The target is a Dabb family protein from a Cyclobacteriaceae bacterium.

Target sequence: MITHIVFFNIKPELNKEEVLNSLKKRLLNLNHSIKELKHLEFGINFNSSPASYDAALYSTFDSKKDLETYQNHPEHIEAKEYIADVTTTRAVVDYEI

Starting antibody Fv, numbered sequentially along each chain: VH: QVQLQQPGADLVRPGVSVKLSCKASGYTFDDYVMNWVKQRPGQGLEWIGMIDDGMRIKRLSQKFKDKATLTVDKSSSTAYMQLSSPTSEDSAVYYCARSPFLSPNKEYWGQGTLVTVSA VL: DIVLTQSPASLTVSLGQRATISCRASKSVFFEGTVYFEWYQQKPGQPPKLLIYRASNLNSGIPARFSGSGSRTDFTLTINPVEADDVATYYCQQREKKVQTFGGGTKLEIK

Folding the sequences together gives this model.
């Protein structure tokens, strides 16, 4: 099982709550359109410490090949573009269990 | 069931700003992008820009950066495009078009508003 | 901005024949495994109608006699066989992530 985790920070000039709720809705819809995506969840962080990110995306795949297919999927590439327009930083961890 | 309603025509005096409307129905307004496209009589299509109000994203073509302003009214599901300082070169049909962020499948077009800038 | 150059500007074909319309981009519209390129049909007094998206995908409700092909900078719309209903102007479009542009159009007529 392959796990793909991404942390996001929203641009400070944007309304964080409104953008995160819209982003959550769009990212959760990927569960319905990308069959290689076994599971995706999106969590909005309730903590605001200096080490905190604003949100996390947690996703799982059956194989590294399925992760690659997901990453190249047109709807995922579209998501990368609107994520890039509203975020300042991101961090990524990929691991296998 | 997705519909984009635009006024059929608008007669505009030179130099007097005009605000074109596009009223959307049949879908959740903030889930999609609204595009604006210009077409002068007998000429091709020009992309003006787009607004994604749900993601707080606006993009404008460089040509229209100082000419067009894109806004929305979420409560009425209406998108607006304002033309500043109209000239005869702004006489055209202006379309609104709803799409996903990049991919145009499930794209819907309004019927367009014919803007005439009087001489 | 990416400039799209369509050719020819106008095209006259007989019913039942093949029509081929070309569009060349000034820069590659292929980015991160996805091609951002569309074809539209427009009839007088009507908004544009999407025929082909992402270079080769037939839009819902469009007849299979329309097809798209190409890569990176060179793209083609093919209509085969041409029918009377195909009299229209055809536009290519690119949707590279920041700015969208259209080609100049190709007017198709039946002789």
């Amino acid at each position: 099982m392959i796990t793909h985790i991404v942390f996001f920070n929203i641009k400070p000039e944007l309304n964080k709550e409104e953008v995160l709720n819209s982003l959550k809705k769009r990212l959760l819809n990927l569960n319905h359109s990308i069959k290689e995506l076994k599971h995706l969840e999106f969590g909005i962080n309730f903590n605001s410490s200096p080490a905190s990110y604003d949100a996390a995306l947690y996703s799982t795949f059956d194989s590294k090949k399925d992760l690659e297919t997901y990453q190249n999927h047109p709807e995922h590439i579209e998501a990368k573009e609107y994520i890039a327009d509203v975020t300042t930083t991101r961090a990524v961890v990929d691991y296998e269990i | 069931q997705v519909q984009l309603q635009q006024p059929g025509a608008d007669l505009v005096r030179p130099g007097v700003s005009v605000k074109l409307s596009c009223k959307a129905s049949g879908y959740t307004f903030d889930d999609y992008v609204m595009n604006w496209v210009k077409q002068r009589p007998g000429q091709g299509l020009e992309w003006i820009g787009m607004i994604d109000d749900g993601m707080r994203i606006k993009r404008l073509s460089q040509k229209f950066k100082d000419k067009a302003t894109l806004t929305v009214d979420k409560s009425s599901s209406t998108a607006y495009m304002q033309l500043s300082s109209p000239t005869s070169e702004d006489s055209a049909v202006y379309y609104c078009a709803r799409s996903p962020f990049l991919s145009p499948n499930k794209e819907y077009w309004g019927q367009g508003t014919l803007v005439t800038v009087s001489a | 901005d990416i400039v799209l150059t369509q050719s020819p500007a106008s095209l006259t074909v007989s019913l039942g024949q093949r029509a081929t319309i070309s569009c060349r981009a000034s820069k590659s519209v292929f980015f991160e495994g996805t091609v951002y390129f569309e074809w539209y049909q427009q009839k007088p007094g009507q908004p544009p109608k999407l025929l082909i998206y992402r270079a080769s995908n037939l839009n819902s409700g469009i007849p299979a006699r329309f097809s798209g092909s190409g890569s990176r900078t060179d793209f083609t719309l093919t209509i085969n066989p041409v029918e009377a209903d195909d009299v229209a102007t055809y536009y290519c479009q690119q949707r590279e992530k920041k700015v969208q542009t259209f080609g100049g159009g190709t007017k198709l007529e039946i002789k």

All structures and effects on binding here are computed, so they are plausible guesses rather than measurements.

The first mutant is heavy-chain Met55→Leu, in CDR-H2, where the methionine lies against target Ser22, Leu23, Arg26, Tyr82 and Val86. Predicted affinity rises, and this becomes the incumbent. Leucine gives up Val86 but keeps the other contacts. It probably fills this partly hydrophobic site with less flexibility to lose on binding.

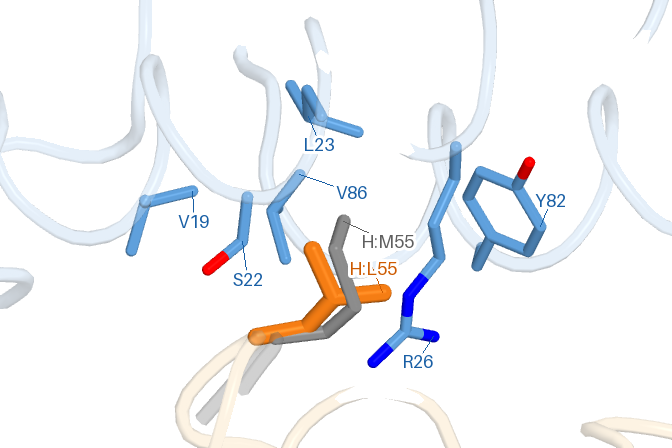
Heavy-chain Met55→Leu, with the old side chain gray, the new one orange, and target residues including Leu23, Arg26 and Tyr82 blue. These views use one predicted model apiece and draw its polar contacts as dashes; a bond that most other predictions lack is treated as absent in the text.

Heavy-chain Leu55→Val alters the same position, now touching target Ser22, Leu23, Arg26 and Tyr82. The calculation strongly disfavors it, so leucine stays. No reliable complex emerges, but valine, shorter and branched beside the backbone, may simply fail to reach in as methionine and leucine do.

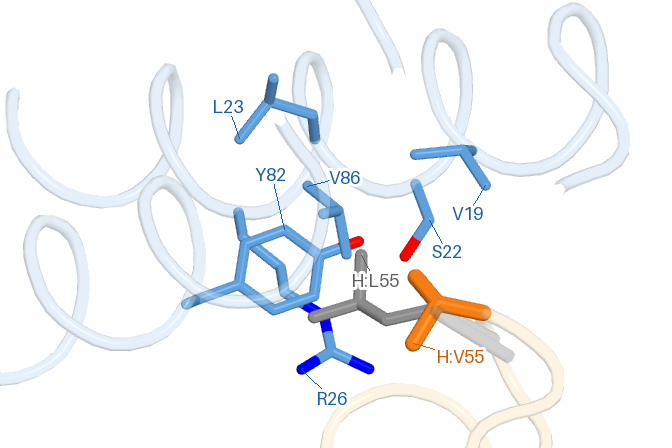
Heavy-chain Leu55→Val among target Ser22, Leu23, Arg26 and Tyr82.

In CDR-H3, heavy-chain Phe101→Ile replaces a residue that rests on target Glu78, Glu81 and Tyr82 and makes a backbone hydrogen bond to Glu78. Predicted affinity falls sharply. The antibody can no longer be placed with confidence, which suggests that hydrophobicity alone cannot replace the broad, flat ring.

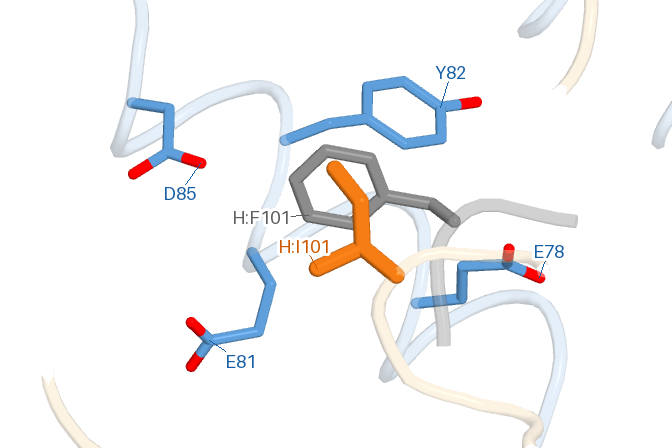
Heavy-chain Phe101→Ile beside target Glu78, Glu81, Tyr82 and Asp85.

Next comes heavy-chain Asp52→Thr + light-chain Tyr36→Phe. The CDR-H2 aspartate forms a salt bridge with target Arg26, and the CDR-L1 tyrosine touches target Ile77. The pair is predicted to weaken binding greatly, and its binding mode is uncertain. Losing the salt bridge is a plausible cause, though it cannot be separated from losing the tyrosine hydroxyl.

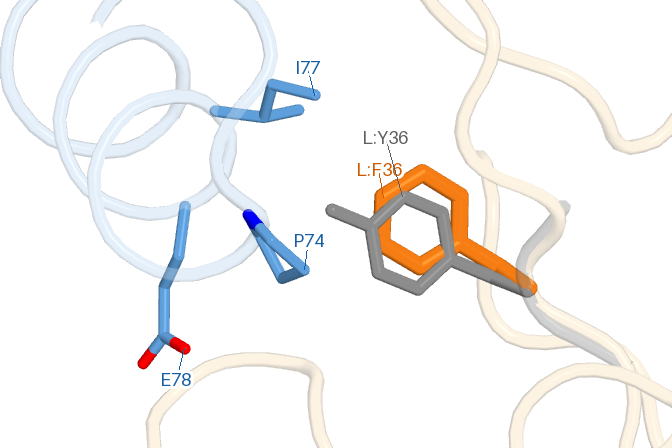
Light-chain Tyr36→Phe, superimposed on the earlier pose, with target Pro74, Ile77 and Glu78.

Heavy-chain Asp30→Thr + light-chain Phe31→Lys changes a CDR-H1 residue whose backbone hydrogen-bonds to target Arg26 and a CDR-L1 ring lying on target Ile77. The calculation favors this mutant, and both substitutions join the incumbent. Threonine preserves the backbone bond, while lysine forms a salt bridge with target Glu81. A positive charge should suit that acidic helix, but neither substitution is tested alone.

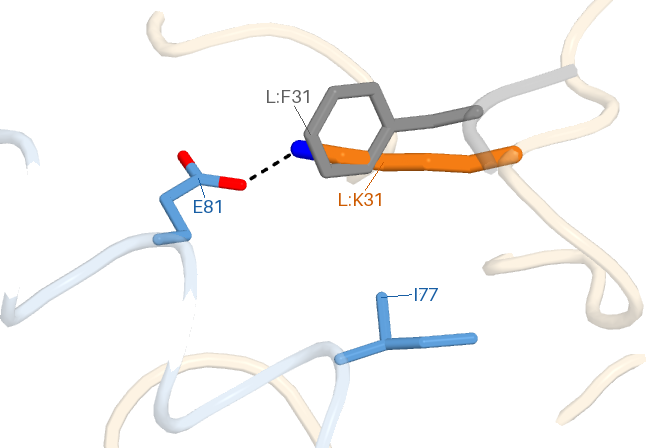
Light-chain Phe31→Lys with target Ile77 and Glu81.

One position along, light-chain Glu32→Ile replaces the salt-bridge partner of target Lys80. Predicted affinity falls steeply, and the glutamate is kept. There is no trustworthy structure to inspect; presumably a hydrocarbon side chain is a poor exchange for a carboxylate beside lysine.

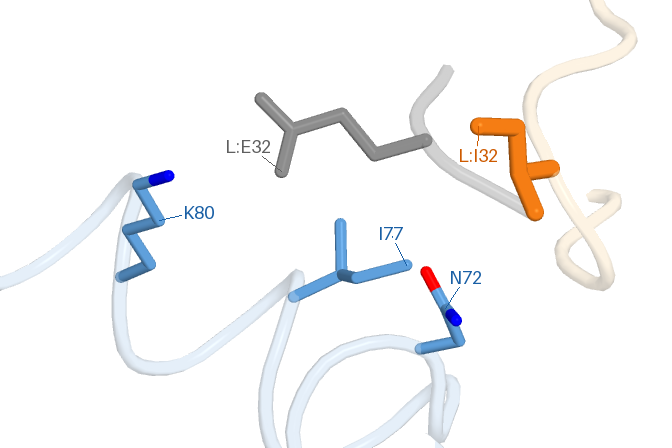
Light-chain Glu32→Ile near target Asn72, Ile77 and Lys80.

Heavy-chain Phe101→Ile recurs on the updated incumbent, where phenylalanine still meets target Glu78, Glu81 and Tyr82. Again it is strongly disfavored by the calculation, with no convincing complex. The apparent need for the ring survives the changes in the other loops.

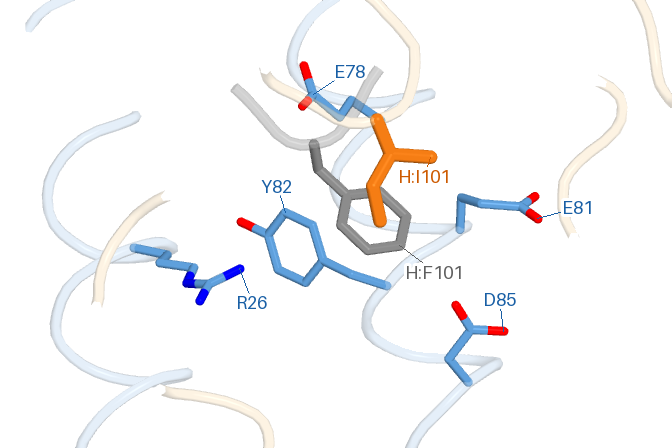
Heavy-chain Phe101→Ile with target Arg26, Glu78, Glu81 and Tyr82.

In heavy-chain Leu55→Phe + Ser103→Arg, the leucine starts among target Ser22, Leu23, Arg26 and Tyr82, while the CDR-H3 serine only grazes target Glu78. This combination is predicted to weaken binding considerably. Yet phenylalanine adds target Val19 and Val86, and arginine touches target Pro74 and forms salt bridges with Glu75 and Glu78. Neighboring contacts shift, with heavy-chain Gly54 losing its backbone hydrogen bond to target Ser22. The contacts do not readily explain the result, although either larger residue might strain the fit.

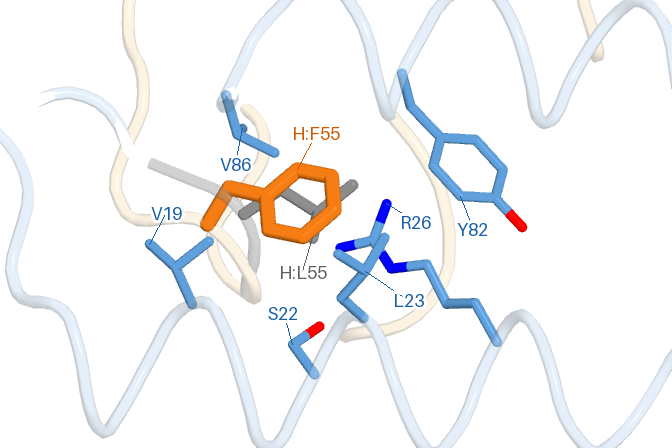
Heavy-chain Leu55→Phe amid target Val19, Ser22, Leu23, Arg26, Tyr82 and Val86.

Heavy-chain Asp31→Ser concerns a CDR-H1 aspartate that lies against target Lys25 and pairs with its charge. Predicted affinity falls, and the incumbent stands. Serine merely brushes target Arg26, and light-chain Tyr36 loses a hydrogen bond to the backbone of target Pro74. The missing salt bridge is the simplest explanation.

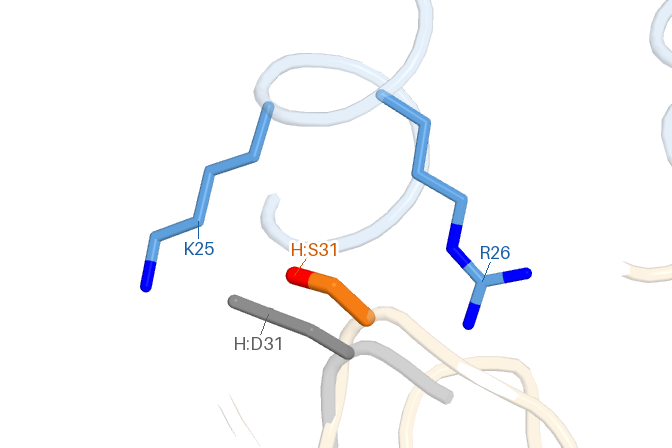
Heavy-chain Asp31→Ser next to target Lys25 and Arg26.

Heavy-chain Pro104→Leu replaces a CDR-H3 proline that has no consistent contact with the target. The substitution is predicted to strengthen binding and is carried forward. Leucine reaches target Tyr82, as heavy-chain Met50 and Asp52 now do, the latter with a hydrogen bond. In exchange, heavy-chain Gly54, Arg56 and Arg59 lose interactions with target Ser22, Val19 and Glu81, respectively. Enclosing the tyrosine probably outweighs those losses, and removing proline may also let the loop settle differently.

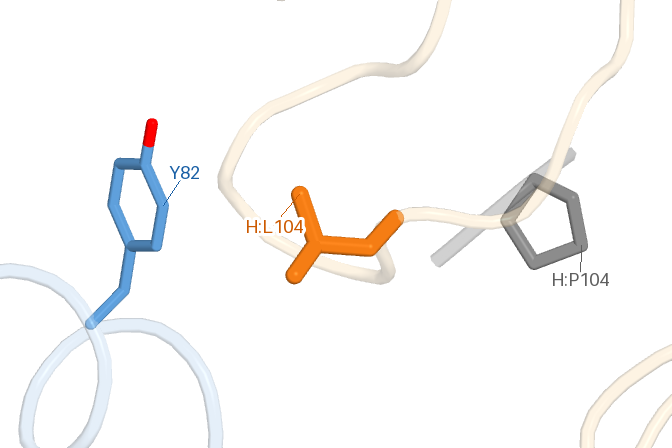
Heavy-chain Pro104→Leu beside target Tyr82, with the old binder superimposed on the new pose.

In CDR-H1, heavy-chain Val33→Arg changes a residue in only marginal contact with target Tyr82. Predicted affinity falls a long way. Arginine touches Tyr82 and forms a salt bridge with target Asp85, but sits near the positive charge of target Arg26, while heavy-chain Met50 and Asp52 lose their hold on Tyr82. Repulsion and disturbed packing likely cost more than the bridge returns.

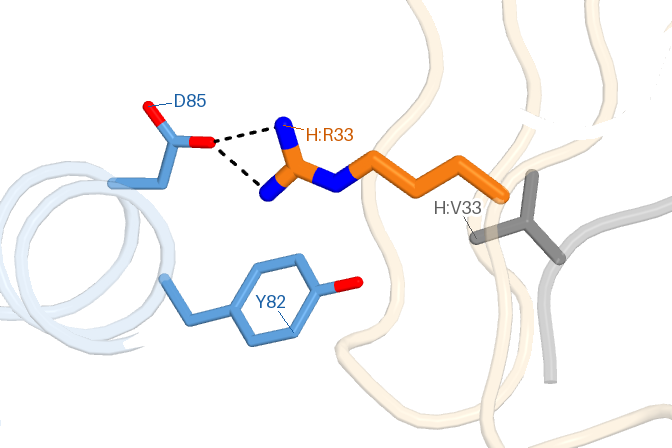
Heavy-chain Val33→Arg with target Tyr82 and Asp85.

Heavy-chain Val33→Arg + light-chain Thr34→Asn combines that substitution with one at a CDR-L1 threonine resting on target Pro74 and Ile77. The calculation heavily disfavors the pair. Asparagine retains only Ile77, and arginine again approaches target Arg26 with the same losses around Tyr82. The arginine could account for the result by itself, leaving the asparagine's effect unclear.

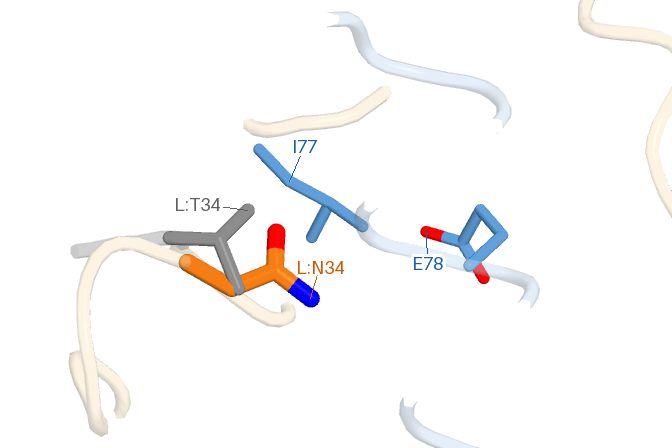
Light-chain Thr34→Asn near target Ile77 and Glu78, with the old binder overlaid on the new pose.

Heavy-chain Asp31→Tyr + light-chain Arg54→His involves the aspartate paired with target Lys25 and a CDR-L2 arginine that touches target Pro74 and pairs with Glu78. Binding is predicted to be far weaker, and no dependable arrangement is found. Both substitutions probably remove a complementary charge, though their shares of the loss are unknown.

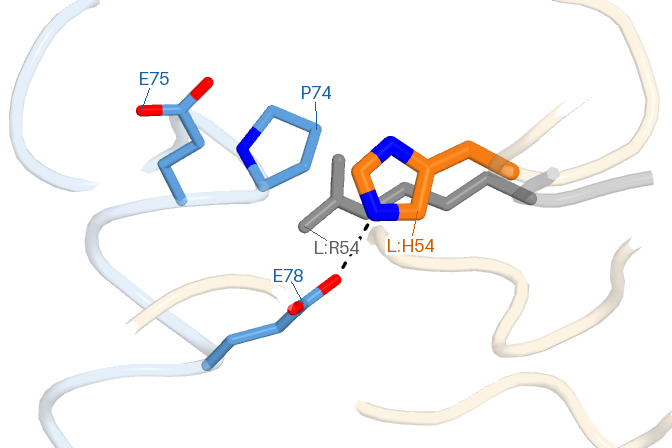
Light-chain Arg54→His beside target Pro74, Glu75 and Glu78.

Heavy-chain Gly54→Arg adds a side chain where CDR-H2 skims target Glu18, Val19, Ser22 and Arg26. Predicted affinity falls markedly, and the complex is too uncertain to read. Arginine may lack room or be repelled by target Arg26, or the turn may need glycine's backbone freedom.

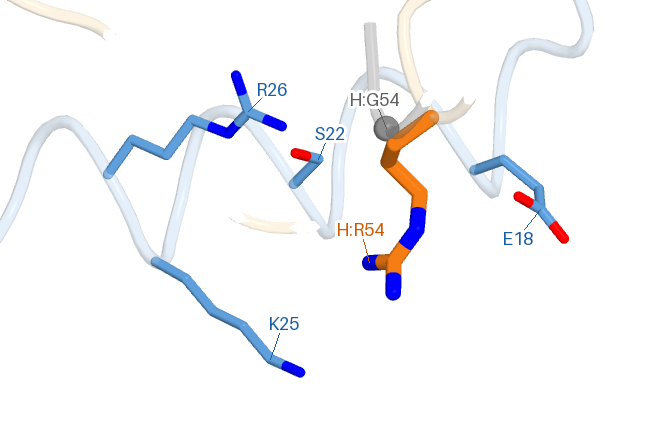
Heavy-chain Gly54→Arg with target Glu18, Ser22, Lys25 and Arg26.

Heavy-chain Val33→Arg + Ile57→Val changes the valine at the edge of target Tyr82 and a CDR-H2 isoleucine lying across target Tyr82, Asp85 and Val86. The mutant is strongly disfavored by the calculation, leaving the incumbent in place. The shortened residue 57 hardly reaches Asp85 and Val86, while arginine again bridges to Asp85 close to target Arg26, and the packing around Tyr82 thins. Since the arginine is already costly alone, the effect of trimming isoleucine remains unresolved.

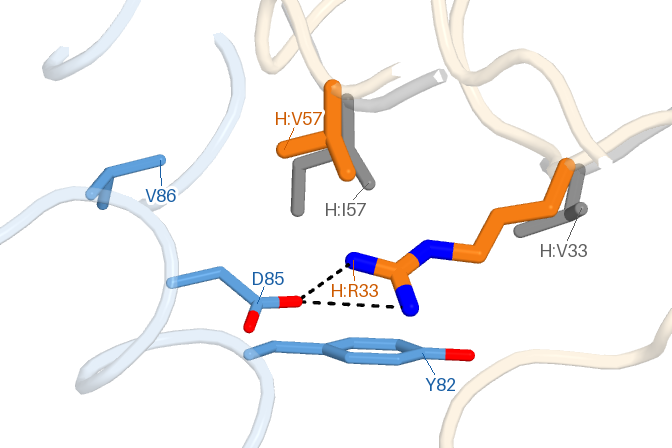
Heavy-chain Val33→Arg + Ile57→Val with target Tyr82, Asp85 and Val86.

The best design overall carries heavy-chain Asp30→Thr + Met55→Leu + Pro104→Leu and light-chain Phe31→Lys. Its interface is confidently modelled, and its predicted affinity is far above that of the starting antibody.

Final sequence: VH: QVQLQQPGADLVRPGVSVKLSCKASGYTFTDYVMNWVKQRPGQGLEWIGMIDDGLRIKRLSQKFKDKATLTVDKSSSTAYMQLSSPTSEDSAVYYCARSPFLSLNKEYWGQGTLVTVSA VL: DIVLTQSPASLTVSLGQRATISCRASKSVFKEGTVYFEWYQQKPGQPPKLLIYRASNLNSGIPARFSGSGSRTDFTLTINPVEADDVATYYCQQREKKVQTFGGGTKLEIK

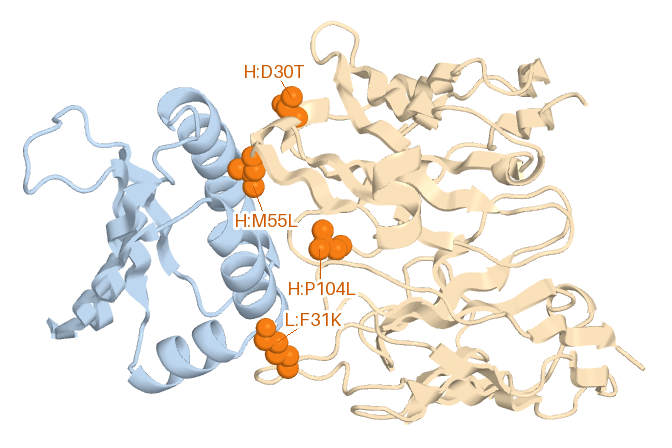
The whole final complex, with the target pale blue, the binder pale orange, and side chains that differ from the start as orange spheres.

The predictions favor a binder that surrounds target Tyr82 with well-fitted hydrophobic side chains: heavy-chain Met50, Leu55, Ile57, Phe101 and Leu104, with heavy-chain Asp52 supplying a hydrogen bond. Leucine is preferred to methionine or valine at 55, and to proline at 104. Phenylalanine is preferred to isoleucine at 101, although that comparison predates the ring's final placement against target Arg26, Leu27, Ala79 and Tyr82.

Around this core, the predictions favor matched charges. Heavy-chain Asp31 and Asp52 meet target Lys25 and Arg26. On the acidic helix, target Glu78 pairs with light-chain Arg54 and Arg95, target Glu81 with light-chain Lys31, and target Asp85 with heavy-chain Arg59 and light-chain Lys98, though these basic residues are not tested individually. Light-chain Glu32 is preferred to isoleucine while it pairs with target Lys80, but it ends up near the like charge of target Glu81, so its final value is less certain.

The calculations argue against removing the acid at heavy-chain 31, shrinking heavy-chain 55 or 101, and placing arginine at heavy-chain 33 or 54, where small residues appear to suit the space near target Arg26. Extra salt bridges are not predicted to help when they come with poorer packing around target Tyr82.